# Nanobody variants against MarA

Target, the bacterial multiple antibiotic resistance protein MarA: MSRRNTDAITIHSILDWIEDNLESPLSLEKVSERSGYSKWHLQRMFKKETGHSLGQYIRSRKMTEIAQKAEGK

Starting nanobody (VHH, 126 residues): QVQLQESGGGLVQAGGSLRLSCAASGSTSRIYAMGWYRQAPGKEREFVAGILLGINIVYADSVKGRFTISRDNAKNTVYLQMNSLKPEDTAVYYCAVIFGFSISQLKNPNTDYAYWGQGTQVTVSS

This is the structural model for those sequences.
Amino acid sequence: MSRRNTDAITIHSILDWIEDNLESPLSLEKVSERSGYSKWHLQRMFKKETGHSLGQYIRSRKMTEIAQKAEGK
Amino acid sequence: QVQLQESGGGLVQAGGSLRLSCAASGSTSRIYAMGWYRQAPGKEREFVAGILLGINIVYADSVKGRFTISRDNAKNTVYLQMNSLKPEDTAVYYCAVIFGFSISQLKNPNTDYAYWGQGTQVTVSS
């Protein structure tokens, strides 16, 4: 329970940071440095909590944002 | 810490349409999982539709093609457009913010890890 809550809080923070930086180059190294987790642990935790690989999620989210801006929003 | 206000319910004839709104307020962080759920008298609450991680939209099979969930990009507000309504859609509809990031958590939220609205009644007459 408490370890699961900690992982979810961490993933929420990572998601917030990704949203704030969608128009910038994002790398696994930068997310690792900001979070304090090794790249391996971060990827495992992100996949476990969200069902997505971190890299694929970032690409998908950037593409969705581009499409939404093209629709005038 | 999050408050949810549903609106848009009412009485409508079969075949009609309603649009539900759910405004979230009081949040200090971004919201990544929001959904609509419904509970008919004598039944358990069931999942209707949800938006997850800004990239996934999920519907229950019973509403696919008739209901559309959407979210305003600049707001913490979700909408449920309900078309071709049937008497079996009659229920109290609830909006929720889910502390979770997977489709299974959206479909089957842990009550202790969710914020719920008060509900809005939708009644579809024949």

The starting binder sits on a largely helical surface of MarA. In CDR1, Arg30 forms a salt bridge with target Asp20, while Tyr32 lies against target His12, Leu15, Asp16 and Glu19. In CDR2, Leu53 and Ile55 meet target Tyr57, and Asn56 hydrogen-bonds to target His52. In CDR3, Phe101 rests among target Ala8, Ile11, His12, Leu15, Glu49 and Thr50.

Residues are numbered sequentially along each chain, without an antibody numbering scheme. All structures and effects here are computed, and none comes from a binding measurement.

1. The S102T variant is predicted to engage the target less strongly than the starting design. Ser102 in CDR3 only grazes target Glu49 and Thr50, and with threonine the binder cannot be placed reliably. Threonine adds a methyl group close to the backbone, but such faint contacts do not explain the loss.

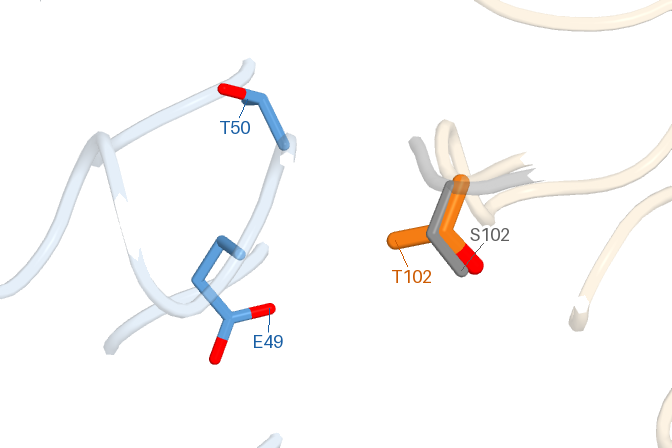
S102T laid onto the earlier design's pose, with the old side chain in gray, the new one in orange, and target Glu49 and Thr50 in blue. The close-ups each come from a single predicted structure, whose polar contacts are dashed; some don't hold up in repeat predictions, and the text doesn't count them.

2. In this binder, F101V boosts predicted binding. The smaller CDR3 side chain keeps the packing against target Ile11, His12 and Leu15 and gives up Glu49 and Thr50, while its backbone hydrogen-bonds to that of target Ala8. The pose shifts: binder Leu52 reaches target Thr50, binder Leu53 reaches target Phe46, and binder Ile55 trades target Tyr57 for His52. Removing the ring probably lets CDR2 settle differently. The change is carried forward.

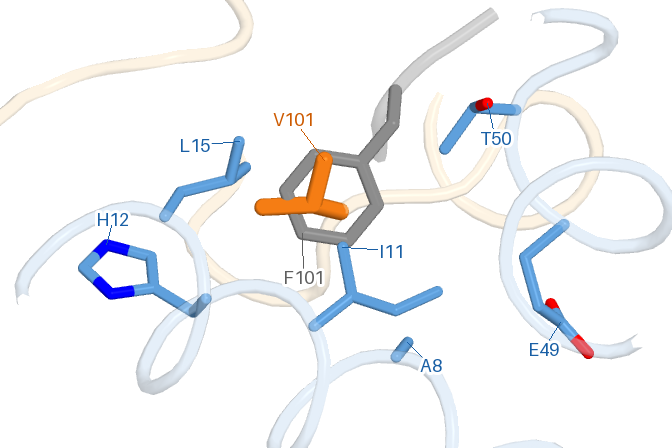
F101V with target Ala8, Ile11, His12, Leu15, Glu49 and Thr50.

3. F99Y+S102T is predicted to strengthen binding over the best design so far. In CDR3, Phe99 lay against target Ile9, whereas Tyr99 lies against target His12. Thr102 keeps serine's contact with target Glu49 and adds Ala8, and binder Arg30 gains a salt bridge to target Asp16. Neither change can be credited alone, though threonine's earlier loss suggests that its effect depends on its neighbours. Both are kept.

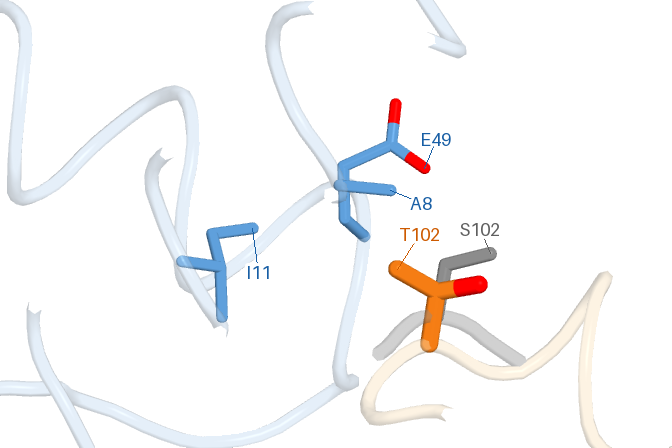
S102T with target Ala8, Ile11 and Glu49.

4. The Y32R variant is modelled as engaging the target far less strongly than the best design so far. Tyr32 in CDR1 rests on target His12 and Leu15 and hydrogen-bonds to Asp16 and the Leu15 backbone. Arginine yields no dependable pose. Although the nearby surface is acidic, a flexible cation apparently cannot replace a ring that combines packing with a well-placed hydroxyl.

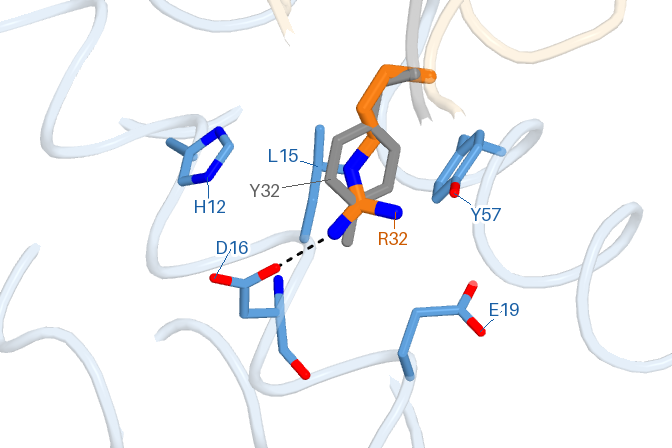
Y32R with target His12, Leu15, Asp16, Glu19 and Tyr57.

5. R30H sharply reduces predicted binding. Arg30 in CDR1 forms salt bridges with target Asp16 and Asp20, whereas histidine touches target Glu19 and hydrogen-bonds to Asp20. Histidine is shorter and mostly neutral, so the likely cost is the loss of charge pairing with this acidic patch.

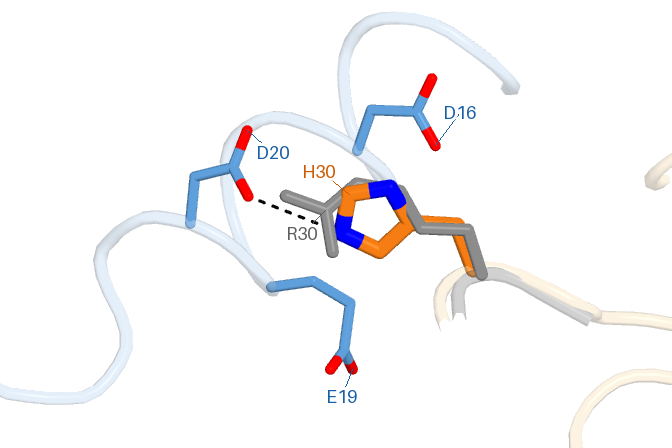
R30H with target Asp16, Glu19 and Asp20.

6. Y99N is predicted to leave binding about the same. The binder's tyrosine leans on target His12, which asparagine scarcely reaches, and binder Arg30 loses its packing against target Asp16. The ring at position 99 therefore seems dispensable, but with no gain from replacing it, Tyr99 stays.

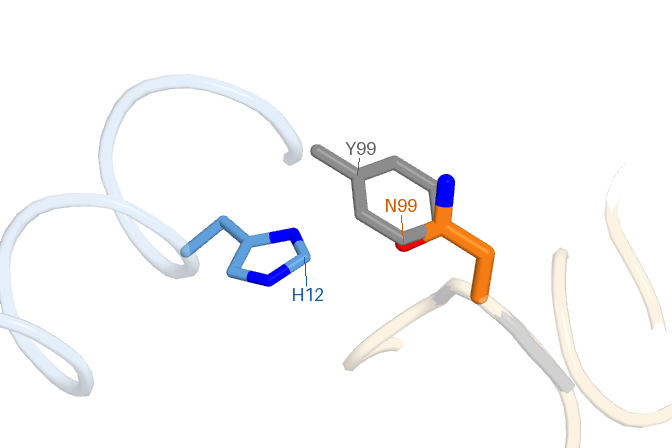
Y99N with target His12.

7. The D112P variant is expected to bind less strongly than the best design so far. Neither residue at this CDR3 position makes lasting contact with MarA, and binder Val101 even gains contact with target Ala8, so the contacts do not explain the result. Proline may restrict the loop unfavorably.

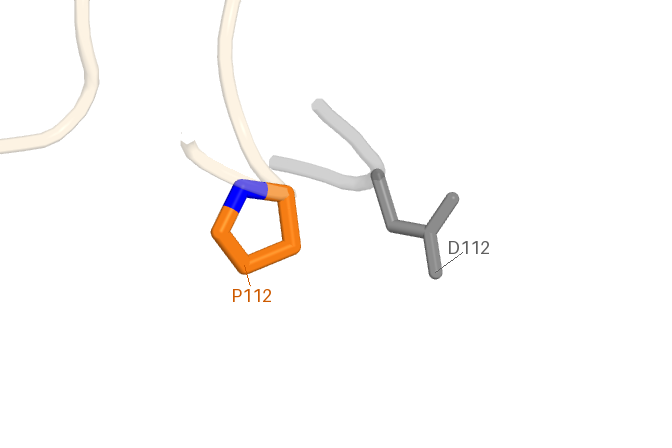
D112P, with no target residue close enough to be drawn.

8. In this binder, Y32I+T102V greatly reduces computed binding. Tyr32 had engaged target His12, Leu15 and Asp16, and Thr102 had rested on target Ala8 and Glu49, but the variant has no well-defined pose. Both changes remove a hydroxyl, and the first also removes an aromatic ring. Their shares of the loss cannot be separated here.

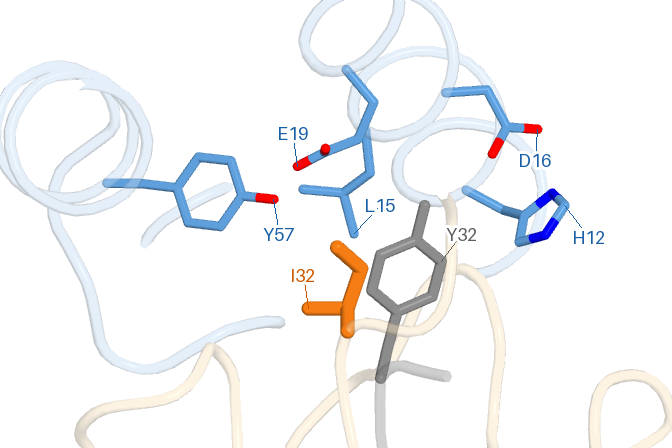
Y32I with target His12, Leu15, Asp16, Glu19 and Tyr57.

9. R30S is predicted to weaken binding greatly. Serine has neither the length nor the charge to reproduce arginine's salt bridges with target Asp16 and Asp20, and the binder's placement becomes uncertain. As with histidine, this suggests that charge pairing anchors CDR1.

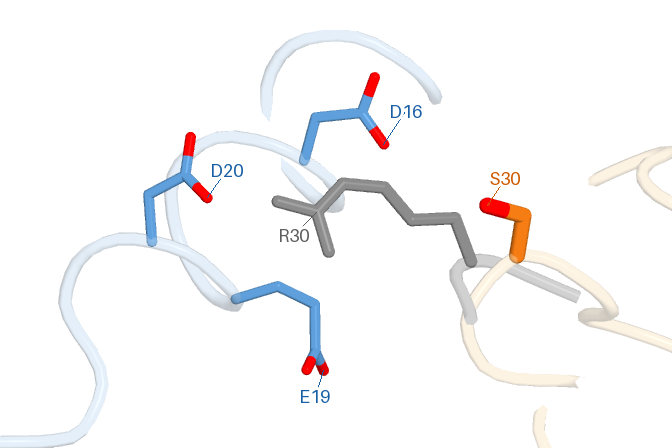
R30S with target Asp16, Glu19 and Asp20.

10. The I55P variant is predicted to engage MarA far less strongly than the best design so far. Ile55 in CDR2 sits against target His52, and no reliable pose emerges with proline. Proline constrains the backbone and removes its amide hydrogen, so it may distort the loop as well as sacrifice that packing.

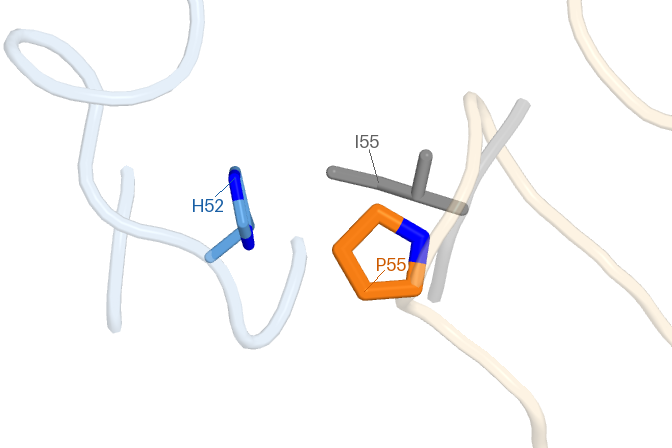
I55P laid onto the earlier design's pose, with target His52.

11. V101F, which restores the starting residue, sharply reduces predicted binding. Val101 fits against target Ile11, His12 and Leu15, while phenylalanine leaves the binder without a settled position. The starting design accommodated this ring, but the shifted interface, now with binder Tyr99 and Thr102, may have too little room for it.

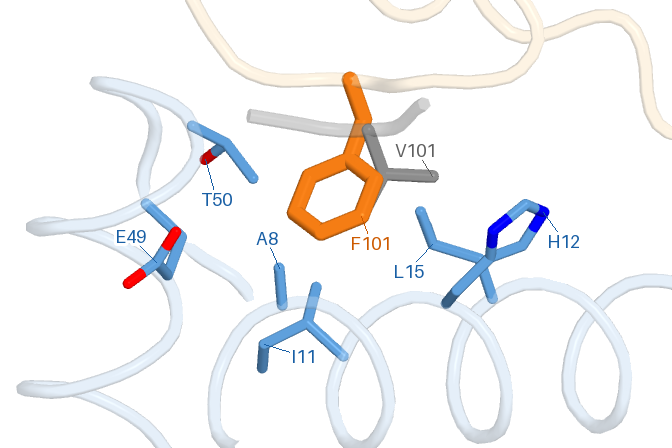
V101F with target Ala8, Ile11, His12, Leu15, Glu49 and Thr50.

12. R30Y is computed to weaken binding greatly. Arginine's salt bridges to target Asp16 and Asp20 give way to an uncertain pose. Tyrosine is large and can donate a hydrogen bond, so size and polarity without positive charge appear insufficient here.

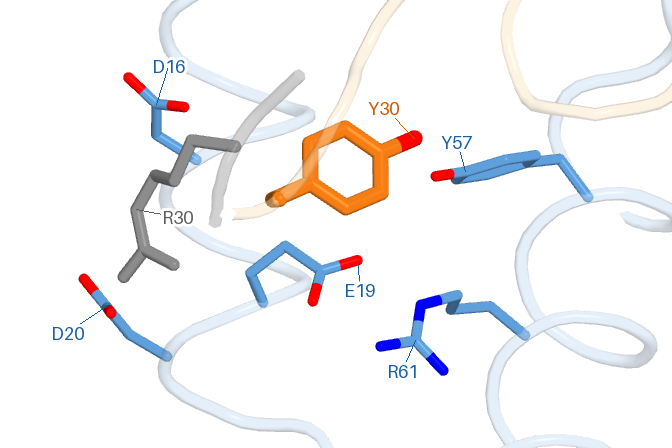
R30Y laid onto the earlier design's pose, with target Asp16, Glu19, Asp20, Tyr57 and Arg61.

13. The T102I variant is expected to bind far less strongly than the best design so far. Thr102 lies against target Ala8 and Glu49, and the isoleucine variant cannot be placed with confidence. Both side chains branch near the backbone, but isoleucine is larger and lacks a hydroxyl, which may suit it poorly to a tight spot beside a carboxylate.

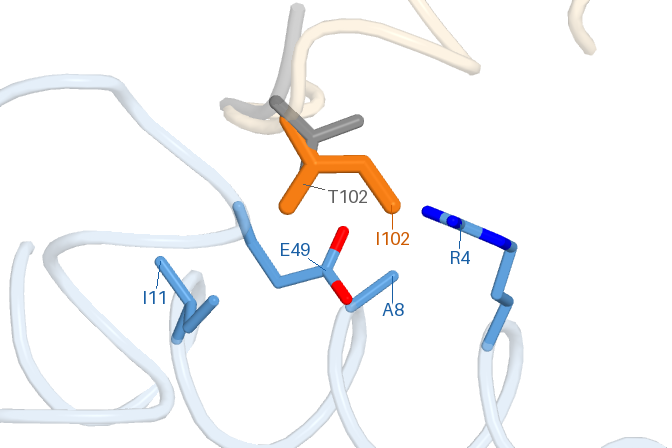
T102I with target Arg4, Ala8, Ile11 and Glu49.

14. In this binder, Q105E boosts predicted binding. Gln105 in CDR3 only brushes target Ala8, whereas glutamate forms a salt bridge with target Arg4 in the N-terminal loop. Binder Tyr32 also regains its starting contact with target Glu19. Glutamine and glutamate are nearly the same size, so the new charge is the probable cause. The change is carried forward.

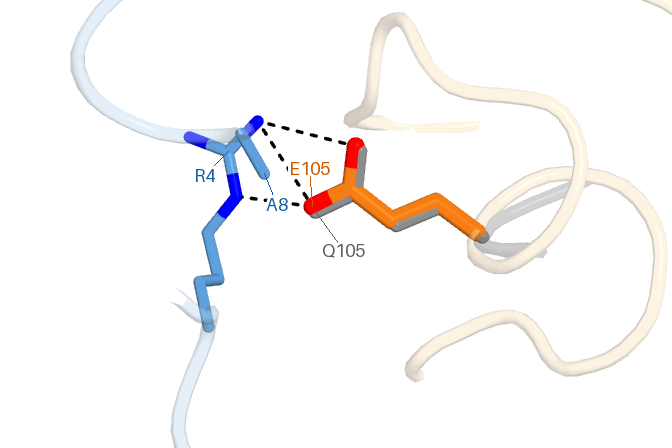
Q105E with target Arg4 and Ala8.

15. Y32R+N110Q is predicted to weaken binding greatly. Beforehand, Tyr32 packs against target His12, Leu15 and Glu19 and hydrogen-bonds to Leu15 and Asp16, while Asn110 in CDR3 hardly reaches target Met1. Afterwards there is no trustworthy pose. Y32R alone was very damaging earlier and could account for this, leaving the effect of N110Q unknown.

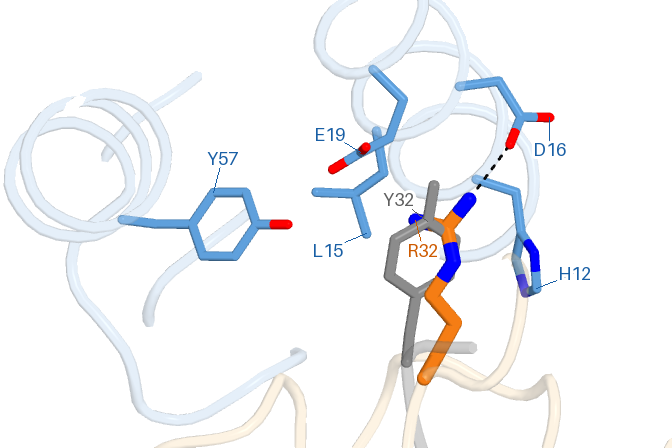
Y32R with target His12, Leu15, Asp16, Glu19 and Tyr57.

16. The L53I variant is modelled as engaging the target far less strongly than the best design so far. Leu53 in CDR2 nestles among target Leu15, Phe46, Thr50 and Tyr57. Of these, isoleucine keeps only Tyr57, and it picks up target His52. The side chains are isomers, so shape probably matters: branching nearer the backbone seems to prevent a full fit into this largely hydrophobic patch.

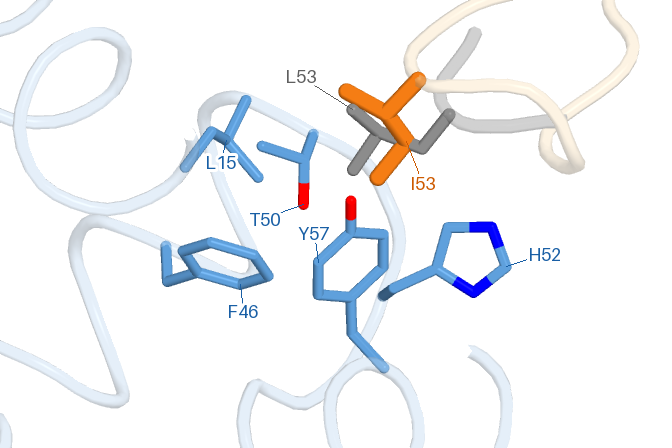
L53I with target Leu15, Phe46, Thr50, His52 and Tyr57.

17. V101F, now tried with binder Glu105 present, greatly reduces predicted binding. Valine's packing against target Ile11, His12 and Leu15 again gives way to an unreliable pose. The added charge evidently does not compensate for the bulkier side chain.

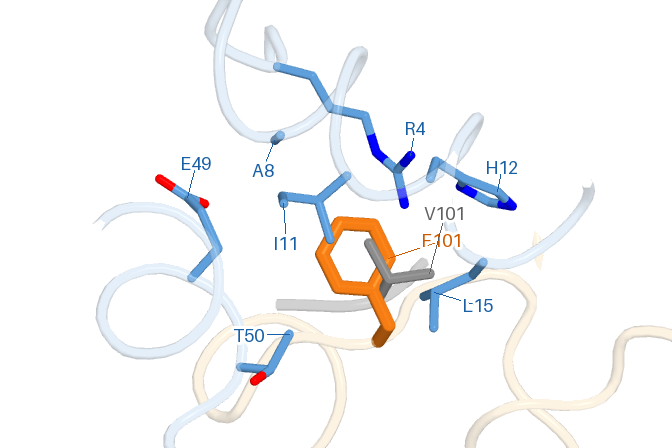
V101F with target Arg4, Ala8, Ile11, His12, Leu15, Glu49 and Thr50.

The best design overall is variant 14, which carries F99Y+F101V+S102T+Q105E. It is predicted to bind far more strongly than the starting nanobody, and its interface is modelled with confidence.

Final sequence: QVQLQESGGGLVQAGGSLRLSCAASGSTSRIYAMGWYRQAPGKEREFVAGILLGINIVYADSVKGRFTISRDNAKNTVYLQMNSLKPEDTAVYYCAVIYGVTISELKNPNTDYAYWGQGTQVTVSS

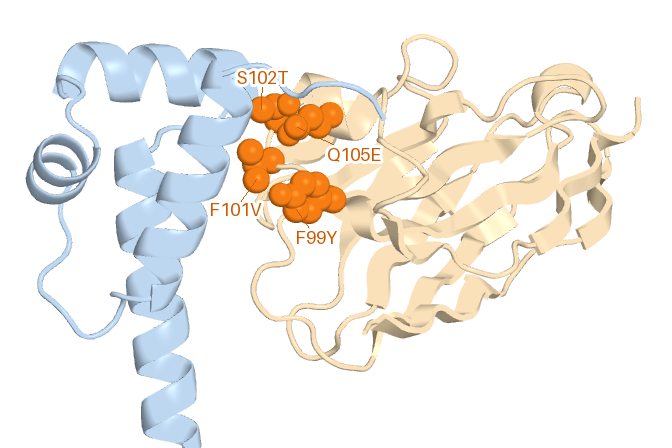
The whole final complex, with the target in pale blue, the binder in pale orange, and the side chains that differ from the start as orange spheres.

Against MarA, the predictions favor a closely fitted hydrophobic core flanked by complementary charges. In the core, they favor leucine at binder position 53, against target Leu15, Phe46, Thr50 and Tyr57, and a compact valine at 101, against target Ile11, His12 and Leu15. Binder Tyr32 supplies both ring packing and hydrogen bonds around target Leu15 and Asp16. On the flanks, the preferred residues are arginine at 30, which in the final design pairs with target Asp20 and lies against Asp16 and Glu19, and glutamate at 105, which pairs with target Arg4. A small polar side chain appears to suit binder position 102, with threonine favored only in the company of Val101 and the change at 99. Position 99 itself accepts tyrosine or asparagine about equally.

The predictions disfavor removing the binder's positive charge at 30, replacing the tyrosine at 32, moving the side-chain branch at 53, adding hydrophobic bulk at 101 or 102, and placing proline at 55 or 112.